Client: My target is a DUF4258 domain-containing protein from Ectothiorhodospiraceae, possibly just one domain of it. Its sequence is MTKDGIGHPLGRGDATRLIHELARNADVTRIFSGHARQRMVERQVHADWVDQVLREGHVDQVRQENGSWRYRVVHVDPWGRTAVVTAIPDPLHLVIVTVTRSE

The starting antibody Fv, numbered sequentially along each chain, is VH: QVQLVESGGGVVQPGRSLRLSCAASGFTSSNGTMHWVRQAPGKGLEWVAVILYDGEMKYYTDSVKGRFTISRDNSKNTLYLQMNTLRAEDTAVYYCARPSDSDKDDTYLYLDVWGKGTTVTVSS VL: DIQMTQSPSSLSASVGDRVTITCRASQSVFFLLNWYQQKPGKAPKLLIYAASTLQSGVPSRFSGSGSGTDFTLTISSLQPEDFATYYCQQGFMLPQTFGGGTKVEIK

Folding the sequences together gives this model.
């Protein structure tokens, strides 16, 4: 039997809209994984870029990894493409699993 | 063009079992979620269970956990509901339902294709 | 489980009336709230999904609004074919749950 909770997986459109709403909600805690924090330092990914991705990007990939569903959010700006892999364990937390950037 | 047809309903005594089937046709993909929703006579709709496209992830409403098993056979495009230890409160019309194939990744959270339903009556 | 409280449970209205039905969730379901219409002896029919998006083929007199916990279905000018029972349904959390229904009757 699987655990009750958020009805993952969300489709890409619904996930995009939900992540935008979570990113704008002051009661939602963003949790950066150690891996995400390390990648931001290594690649000089600015926190404002991550915020912009969560607020304005779109989900282009939905994957299950290690028993949890992950949503990759992508945003393109004049300087490059930033992708943020997220998980949503409950309605009050948005986990940043990893961050990548390419030009 | 797309269609869901339920079968397997009937009249049974409490404690007995029934197996419902839902045949799907006209869909371009077998990878949508499939749901059972029931409606007791004169009452509202009650969501019962869902199975994801891979056949592995299954979720149930509390009142049927441990008694009902949802399953699917993608080679036959058929959804099943095995109902064991039936009770009078399980008496209802049982519908199968699923999202349409509009955009396969867009949403899984609403039910726009429904069957006609099959009736299960549990009485002494 | 998320409880969905729908009001009113029934109403009487005339053709041409504006009808408003409300749905309240016991906790936030964000925008993941759907509306269905059901006529006697028939399966439910999806009207509105994602709180306010009209399903293809549904007349524009139907509209949905709200987010979070409070949602409204509005029929701007009731037609003879709109006499039916209406259900809200949240699809955000498992188990999914329906409201208790609103029966819209003539007169």
């Amino acid at each position: 039997m699987t655990k009750d909770g958020i009805g993952h997986p969300l489709g890409r459109g619904d996930a995009t809209r939900l992540i935008h709403e979570l990113a704008r909600n002051a009661d939602v805690t963003r949790i950066f994984s150690g891996h995400a924090r390390q990648r931001m330092v290594e690649r000089q990914v600015h926190a404002d870029w991550v915020d912009q991705v969560l607020r304005e990007g779109h989900v282009d990939q939905v994957r299950q990894e290690n028993g949890s569903w992950r949503y990759r959010v992508v945003h393109v700006d004049p300087w490059g493409r930033t992708a943020v892999v997220t998980a949503i364990p409950d309605p009050l937390h948005l986990v940043i699993v990893t961050v990548t950037r390419s030009e | 063009q797309v269609q869901l047809v339920e079968s397997g309903g009937g009249v049974v005594q409490p404690g007995r079992s029934l197996r419902l089937s839902c045949a799907a046709s006209g869909f371009t993909s077998s990878n949508g979620t499939m749901h059972w929703v029931r409606q007791a006579p004169g009452k509202g709709l009650e969501w019962v269970a869902v199975i994801l496209y891979d056949g592995e992830m299954k979720y149930y409403t509390d009142s049927v956990k441990g008694r009902f098993t949802i399953s699917r056979d993608n080679s036959k495009n058929t959804l099943y509901l095995q109902m064991n230890t039936l009770r009078a409160e399980d008496t209802a019309v049982y519908y199968c339902a699923r999202p349409s194939d509009s955009d396969k990744d867009d949403t899984y959270l609403y039910l726009d294709v429904w069957g006609k339903g099959t009736t299960v009556t549990v009485s002494s | 489980d998320i409880q969905m409280t729908q009001s009113p449970s029934s109403l009487s209205a005339s053709v041409g009336d504006r009808v408003t039905i409300t749905c309240r969730a016991s906790q936030s379901v964000f925008f993941l709230l759907n509306w269905y219409q059901q006529k006697p002896g028939k399966a439910p029919k999806l009207l509105i999904y994602a709180a306010s998006t009209l399903q293809s083929g549904v007349p524009s007199r139907f509209s949905g609004s709200g987010s979070g916990t409070d949602f409204t279905l509005t029929i701007s000018s009731l037609q003879p074919e709109d006499f039916a029972t209406y259900y809200c349904q949240q699809g955000f959390m498992l188990p999914q749950t329906f409201g208790g229904g609103t029966k819209v009757e003539i007169k």

Where is the site?

Consultant: It centers on the target's N-terminal loop, roughly T2 to G11, and the following helix, including R12, D14, R17, L18, E21 and L22. Q64, W69 and P91 lie nearby. Every structure and outcome here comes from computer prediction, with nothing measured at the bench.

Client: Heavy-chain K104, in CDR-H3, has no steady target contact. Where does K104D stand against the starting baseline?

Consultant: Behind it, in the prediction. The aspartate only grazes target R12, while light-chain F92 picks up target L18 and light-chain M93 picks up target P91. These contacts don't explain the drop.

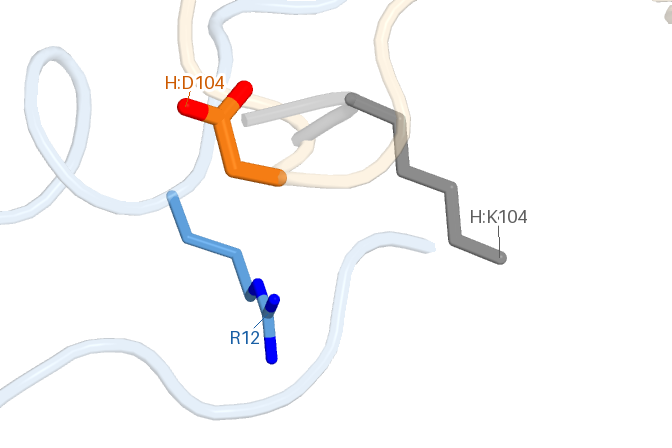
Heavy-chain K104D near target R12, with the old side chain gray, the new one orange and target residues blue. Each close-up shows one of several predicted models, with close polar atoms joined by dashes; the text counts only contacts that most of the models share.

Client: Heavy-chain Y59, in CDR-H2, brushes target T2. Light-chain F31, in CDR-L1, lies against target D14, R17, L18 and E21, and M93, in CDR-L3, against target G5 and I6. Should heavy-chain Y59F with light-chain F31N/M93I bind worse than the baseline?

Consultant: Yes, far worse by prediction, with no reliable pose. Taking a broad ring off the helix is a plausible cause, but the mutations aren't separated.

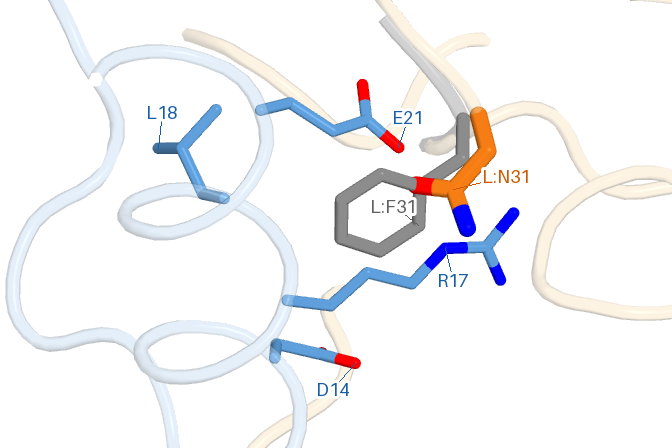
Light-chain F31N with target D14, R17, L18 and E21.

Client: Light-chain L32, in CDR-L1, rests on target D14. Quick check on L32F: gain, loss or wash?

Consultant: A predicted gain, so this becomes the baseline. The ring keeps target D14 and reaches L10, and light-chain F92 now meets target L18. A larger hydrophobic side chain probably fills the space between loop and helix better.

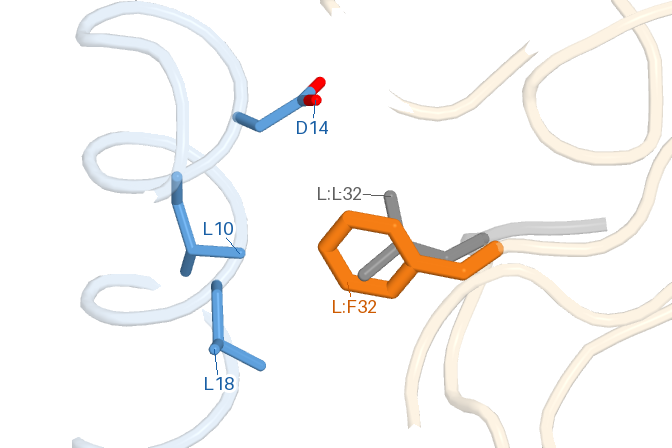
Light-chain L32F with target L10, D14 and L18.

Client: Light-chain A50, in CDR-L2, just grazes target R17. How does A50E compare?

Consultant: It is predicted far behind the baseline and has no dependable placement. Glutamate might seem a natural partner for arginine, but target D14 is also close, so charge repulsion or crowding may prevail.

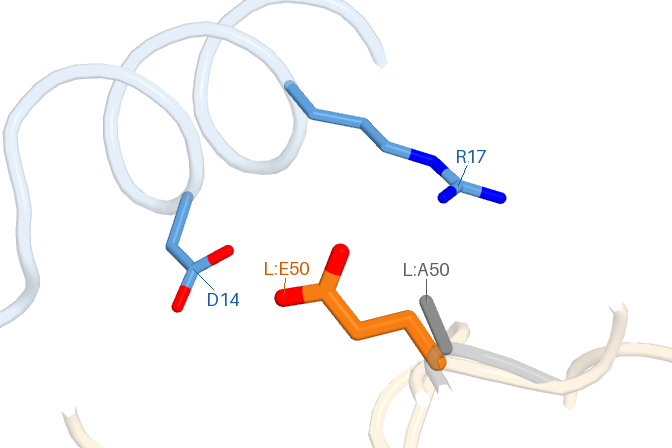
Light-chain A50E with target D14 and R17.

Client: Now heavy-chain Y59 packs against target T2, and T107, in CDR-H3, skims target D14. Light-chain F92, in CDR-L3, contacts target I6, L18 and P91 and makes a backbone hydrogen bond with G7. Would heavy-chain Y59M/T107K with light-chain F92N weaken binding?

Consultant: Yes, the predicted drop is large, and the pose becomes uncertain. Asparagine seems poorly suited to that hydrophobic patch, though either heavy-chain mutation could contribute.

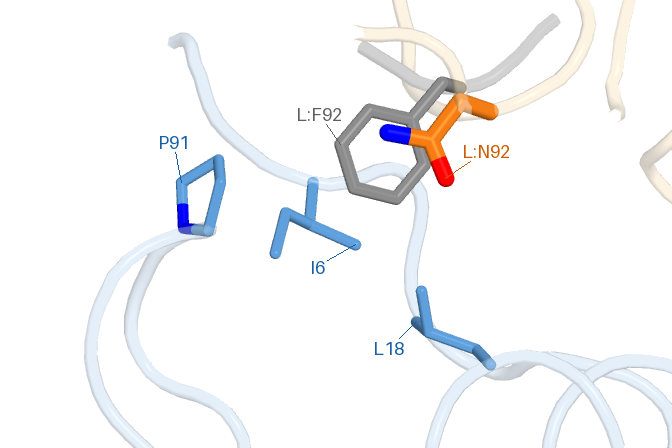
Light-chain F92N with target I6, L18 and P91.

Client: Heavy-chain L52, in CDR-H2, sits on target P9. Is L52K a gain, a loss or a wash?

Consultant: A predicted wash, so leucine stays. Lysine trades that packing for a hydrogen bond to the backbone of target H8, and the two may be worth about the same.

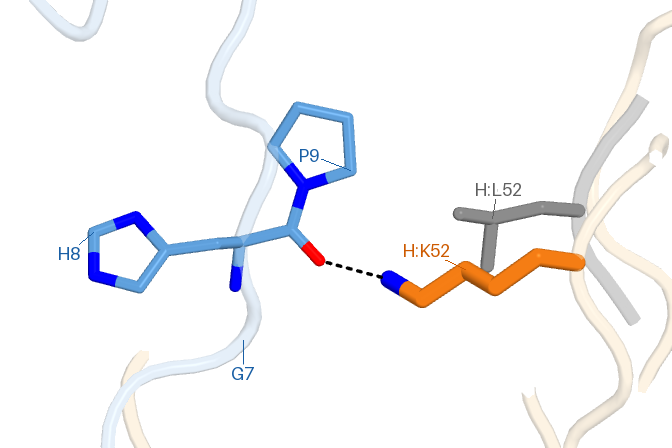
Heavy-chain L52K with target G7, H8 and P9.

Client: Heavy-chain Y59 meets target T2, T107 skims target D14, and L109, in CDR-H3, lightly touches target G7, L10 and D14. Where does heavy-chain Y59M/T107Y/L109V land?

Consultant: Far behind the baseline in the prediction, without a trustworthy pose. Tyrosine could crowd the target loop and valine could leave a gap, but neither is tested alone.

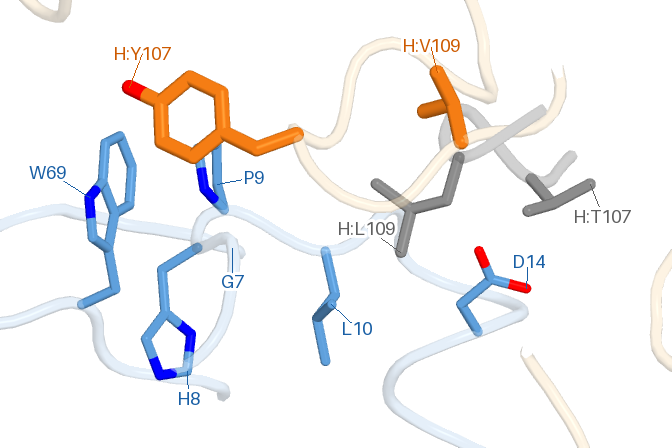
Heavy-chain T107Y/L109V with target G7, H8, P9, L10, D14 and W69.

Client: In this baseline, heavy-chain K104 has a backbone hydrogen bond to target R12. Heavy-chain L109 skims target G7, L10 and D14, and light-chain F31 covers the target helix. Should heavy-chain K104D/L109G with light-chain F31Q bind less well?

Consultant: Yes, much less well by prediction, and no convincing complex emerges. K104D is already unfavorable in the starting design. Stripping out hydrophobic side chains as well probably costs packing and may loosen CDR-H3.

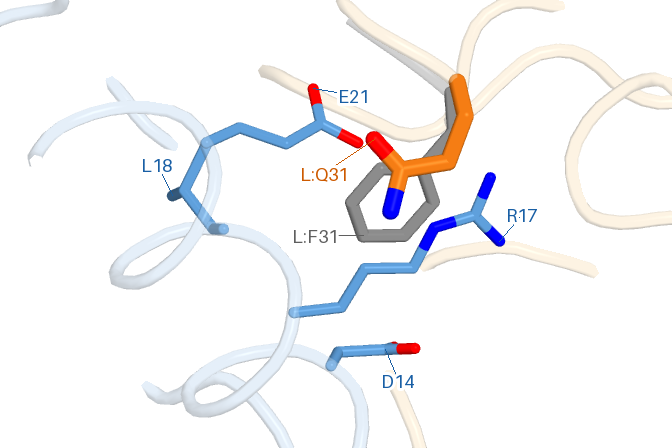
Light-chain F31Q with target D14, R17, L18 and E21.

Client: What about heavy-chain L109I alone, given the leucine's light contact with target G7, L10 and D14? Gain, loss or wash?

Consultant: A predicted loss. Isoleucine merely brushes target P9. The two residues are the same size, so shape probably matters, perhaps in supporting CDR-H3. That would also fit the mutants carrying valine or glycine here.

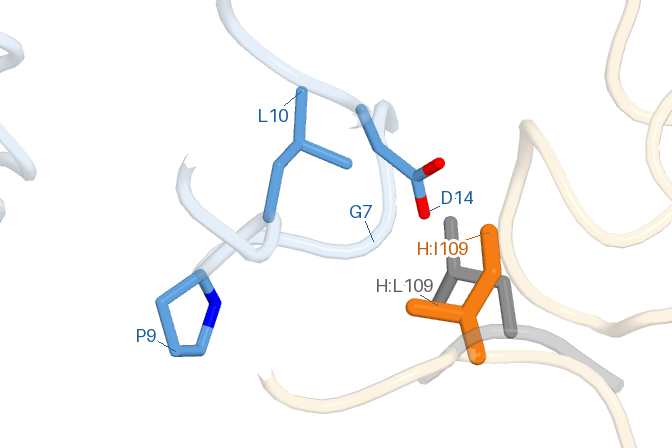
Heavy-chain L109I with target G7, P9, L10 and D14.

Client: Heavy-chain M57, in CDR-H2, leans on target W69. Where does M57I stand?

Consultant: Level with the baseline in the prediction, so methionine stays. Isoleucine contacts target M1 instead, and heavy-chain Y59 loses target T2. These peripheral contacts appear exchangeable.

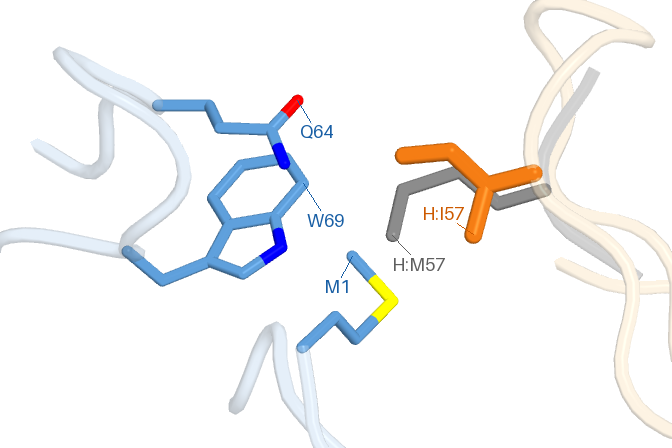
Heavy-chain M57I with target M1, Q64 and W69.

Client: Heavy-chain Y59 contacts target T2, and Y108, in CDR-H3, target G11. Light-chain F30, in CDR-L1, nestles against target L18, L22 and P91. Is heavy-chain Y59K/Y108L with light-chain F30S likely to bind worse?

Consultant: Yes, it is predicted to be far worse, with no settled pose. Serine cannot cover that hydrophobic patch as phenylalanine does, making it my main suspect, though the evidence is shared with the other mutations.

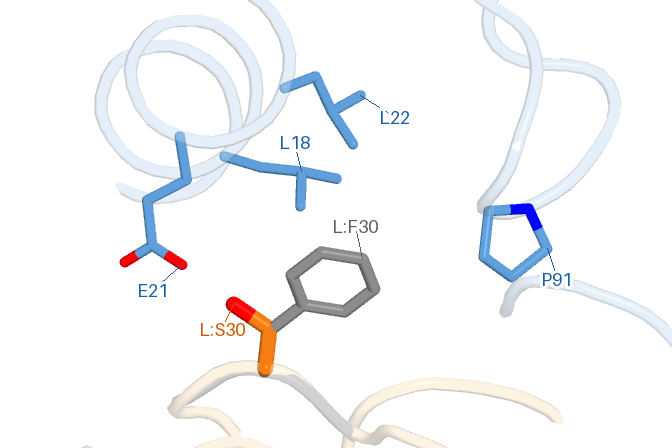
Light-chain F30S with target L18, E21, L22 and P91.

Client: Heavy-chain L52, M57 and Y59 rest on target P9, W69 and T2, respectively. What's the call on L52V/M57R/Y59W: gain, loss or wash?

Consultant: A predicted loss. Valine keeps target P9, and tryptophan keeps target T2 while hydrogen-bonding to the K3 backbone. Arginine only grazes target H8, Q64 and W69. Poorer packing there may outweigh the new bond, but I can't single out one mutation.

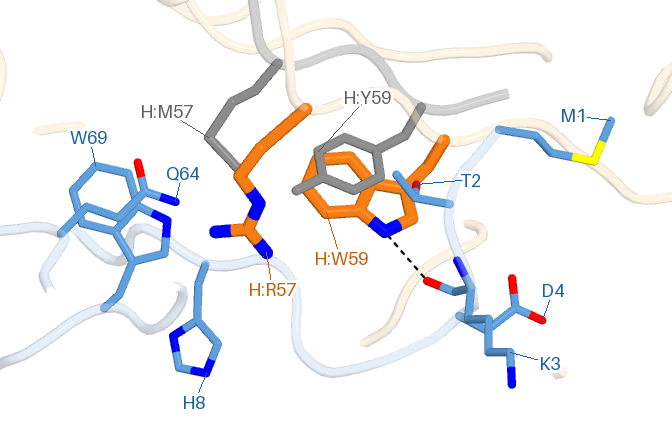
Heavy-chain M57R/Y59W with target M1, T2, K3, H8, Q64 and W69.

Client: Light-chain L94, in CDR-L3, pairs its backbone with target G5 and packs against G7. How does L94T rank against the baseline?

Consultant: Far behind, as predicted without any reliable pose. Threonine has the same backbone groups, so I infer that the pairing needs support from a side chain with more nonpolar surface.

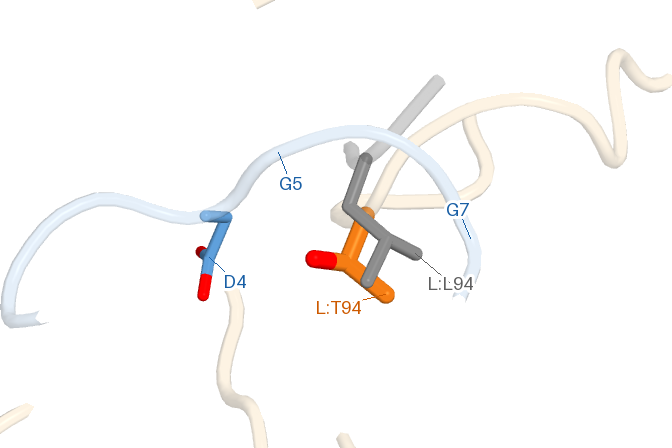
Light-chain L94T with target D4, G5 and G7.

Client: Light-chain M93 lies along target G5 and I6. Should M93F bind worse?

Consultant: No, it is predicted to bind better and becomes the baseline. The ring contacts target I6 and P91, while light-chain F92 gives up target P91 and heavy-chain Y59 loses target T2. A rigid aromatic probably bridges those hydrophobic residues better than flexible methionine.

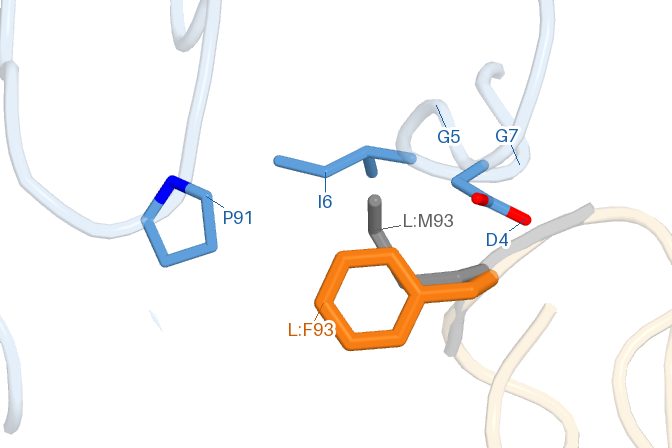
Light-chain M93F with target G5, I6 and P91.

Client: Heavy-chain Y108 now sits on target P9. Light-chain F30 covers target L18, L22 and P91, and F92 touches target I6 and L18 while bonding to the G7 backbone. Gain, loss or wash for heavy-chain Y108F with light-chain F30Y/F92Y?

Consultant: A large predicted loss, leaving the pose unresolved. Each mutation only adds or removes a hydroxyl. The light-chain hydroxyls may be costly to bury against hydrophobic residues, though Y108F could also matter.

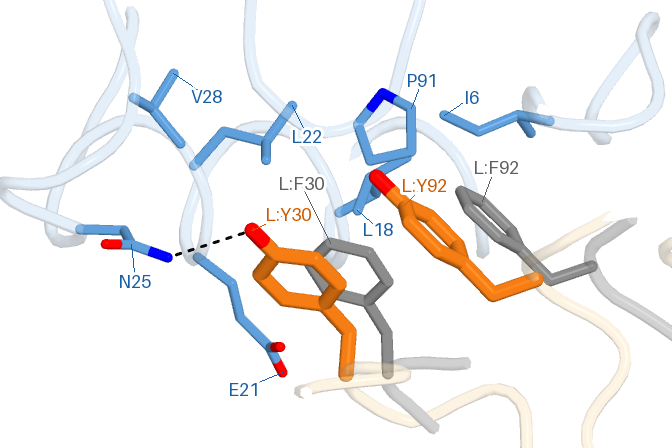
Light-chain F30Y/F92Y with target I6, L18, L22 and P91.

Client: Heavy-chain Y53, in CDR-H2, has no steady contact. Light-chain F30 covers target L18, L22 and P91, and L94 meets target G5 and G7. Where does heavy-chain Y53R with light-chain F30M/L94Y fall?

Consultant: Far behind the baseline by prediction, with no credible placement. Methionine may fit the patch less well, or tyrosine may be too bulky beside the target loop. This mutant can't distinguish those from an effect of Y53R.

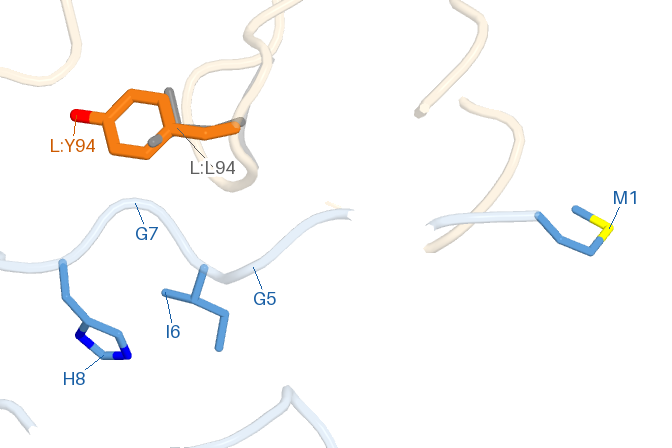
Light-chain L94Y with target G5, I6, G7 and H8.

Client: Here heavy-chain Y59 rests on target M1, and T107 hydrogen-bonds to target D14. Light-chain L94 still holds target G5 and G7. Would heavy-chain Y59F/T107S with light-chain L94K bind worse?

Consultant: Yes, worse than the baseline in the prediction. Serine and lysine preserve the old contacts, and heavy-chain D106 gains a salt bridge with target R12. However, heavy-chain F59 has no steady contact and M57 loses target W69, which may explain the decline. Lysine's long carbon chain perhaps stands in partly for leucine.

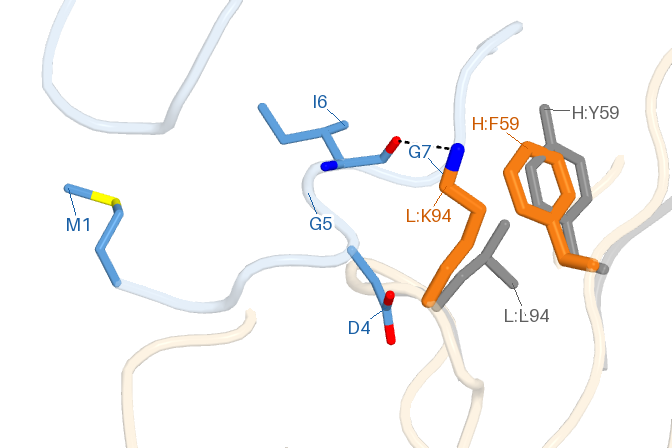
Heavy-chain Y59F and light-chain L94K with target M1, G5, I6 and G7.

Client: Heavy-chain Y108 packs against target P9. Light-chain F92 contacts target I6, L18 and the G7 backbone, and L94 target G5 and G7. Is heavy-chain Y108S with light-chain F92L/L94I a gain, a loss or a wash?

Consultant: A predicted gain, and all the mutations carry forward. Serine only skims target L10 and D14. Light-chain L92 keeps target I6 and the G7 bond, while light-chain F32 takes over target L18. Light-chain I94 retains the old contacts and adds a backbone bond with target D4. Smaller side chains may let the loops settle together more closely, but no single mutation can take the credit.

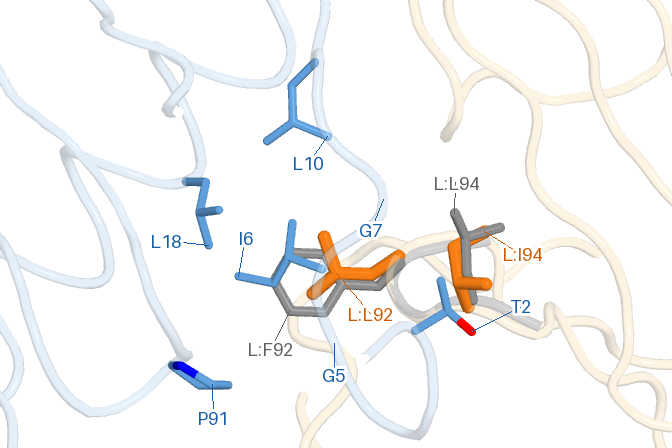
Light-chain F92L/L94I with target G5, I6, G7, L10 and L18.

Client: Which design is best overall?

Consultant: That last mutant, combining heavy-chain Y108S with light-chain L32F/F92L/M93F/L94I. It is predicted to bind far better than the start, with a confidently modelled interface. Its sequence is VH: QVQLVESGGGVVQPGRSLRLSCAASGFTSSNGTMHWVRQAPGKGLEWVAVILYDGEMKYYTDSVKGRFTISRDNSKNTLYLQMNTLRAEDTAVYYCARPSDSDKDDTSLYLDVWGKGTTVTVSS VL: DIQMTQSPSSLSASVGDRVTITCRASQSVFFFLNWYQQKPGKAPKLLIYAASTLQSGVPSRFSGSGSGTDFTLTISSLQPEDFATYYCQQGLFIPQTFGGGTKVEIK

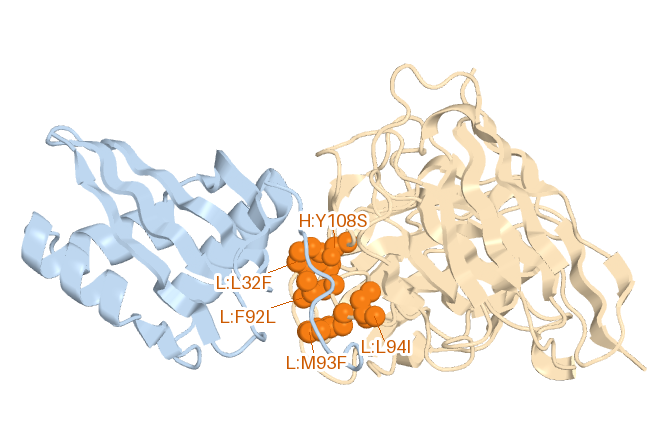
The final complex, with the target pale blue, the binder pale orange and side chains that differ from the start as orange spheres.

Client: So what does this target want from a binder?

Consultant: The predictions favor hydrophobic packing around a backbone pairing, mostly from the light chain. Phenylalanines at light-chain 30, 31 and 32 cover the target helix, along with L10 and P91. Light-chain 92 and 94 hydrogen-bond to the target backbone at D4, G5 and G7, and do best as leucine and isoleucine, with phenylalanine at 93 spanning target I6 and P91. The clearest evidence is for L32F and M93F, each favored as a single mutation.

On the heavy chain, the best model has D106 and T107 hydrogen-bonding to the target loop's backbone, Y59 bonding to the target H8 backbone, and D62 forming a salt bridge with target K3. Leucine is preferred at 109, serine is accommodated at 108, and 52 and 57 tolerate some change.

The predictions argue against light-chain A50E and L94T and heavy-chain K104D and L109I. They also discourage polar replacements at light-chain 30, 31 and 92, though that evidence comes only from combined mutations.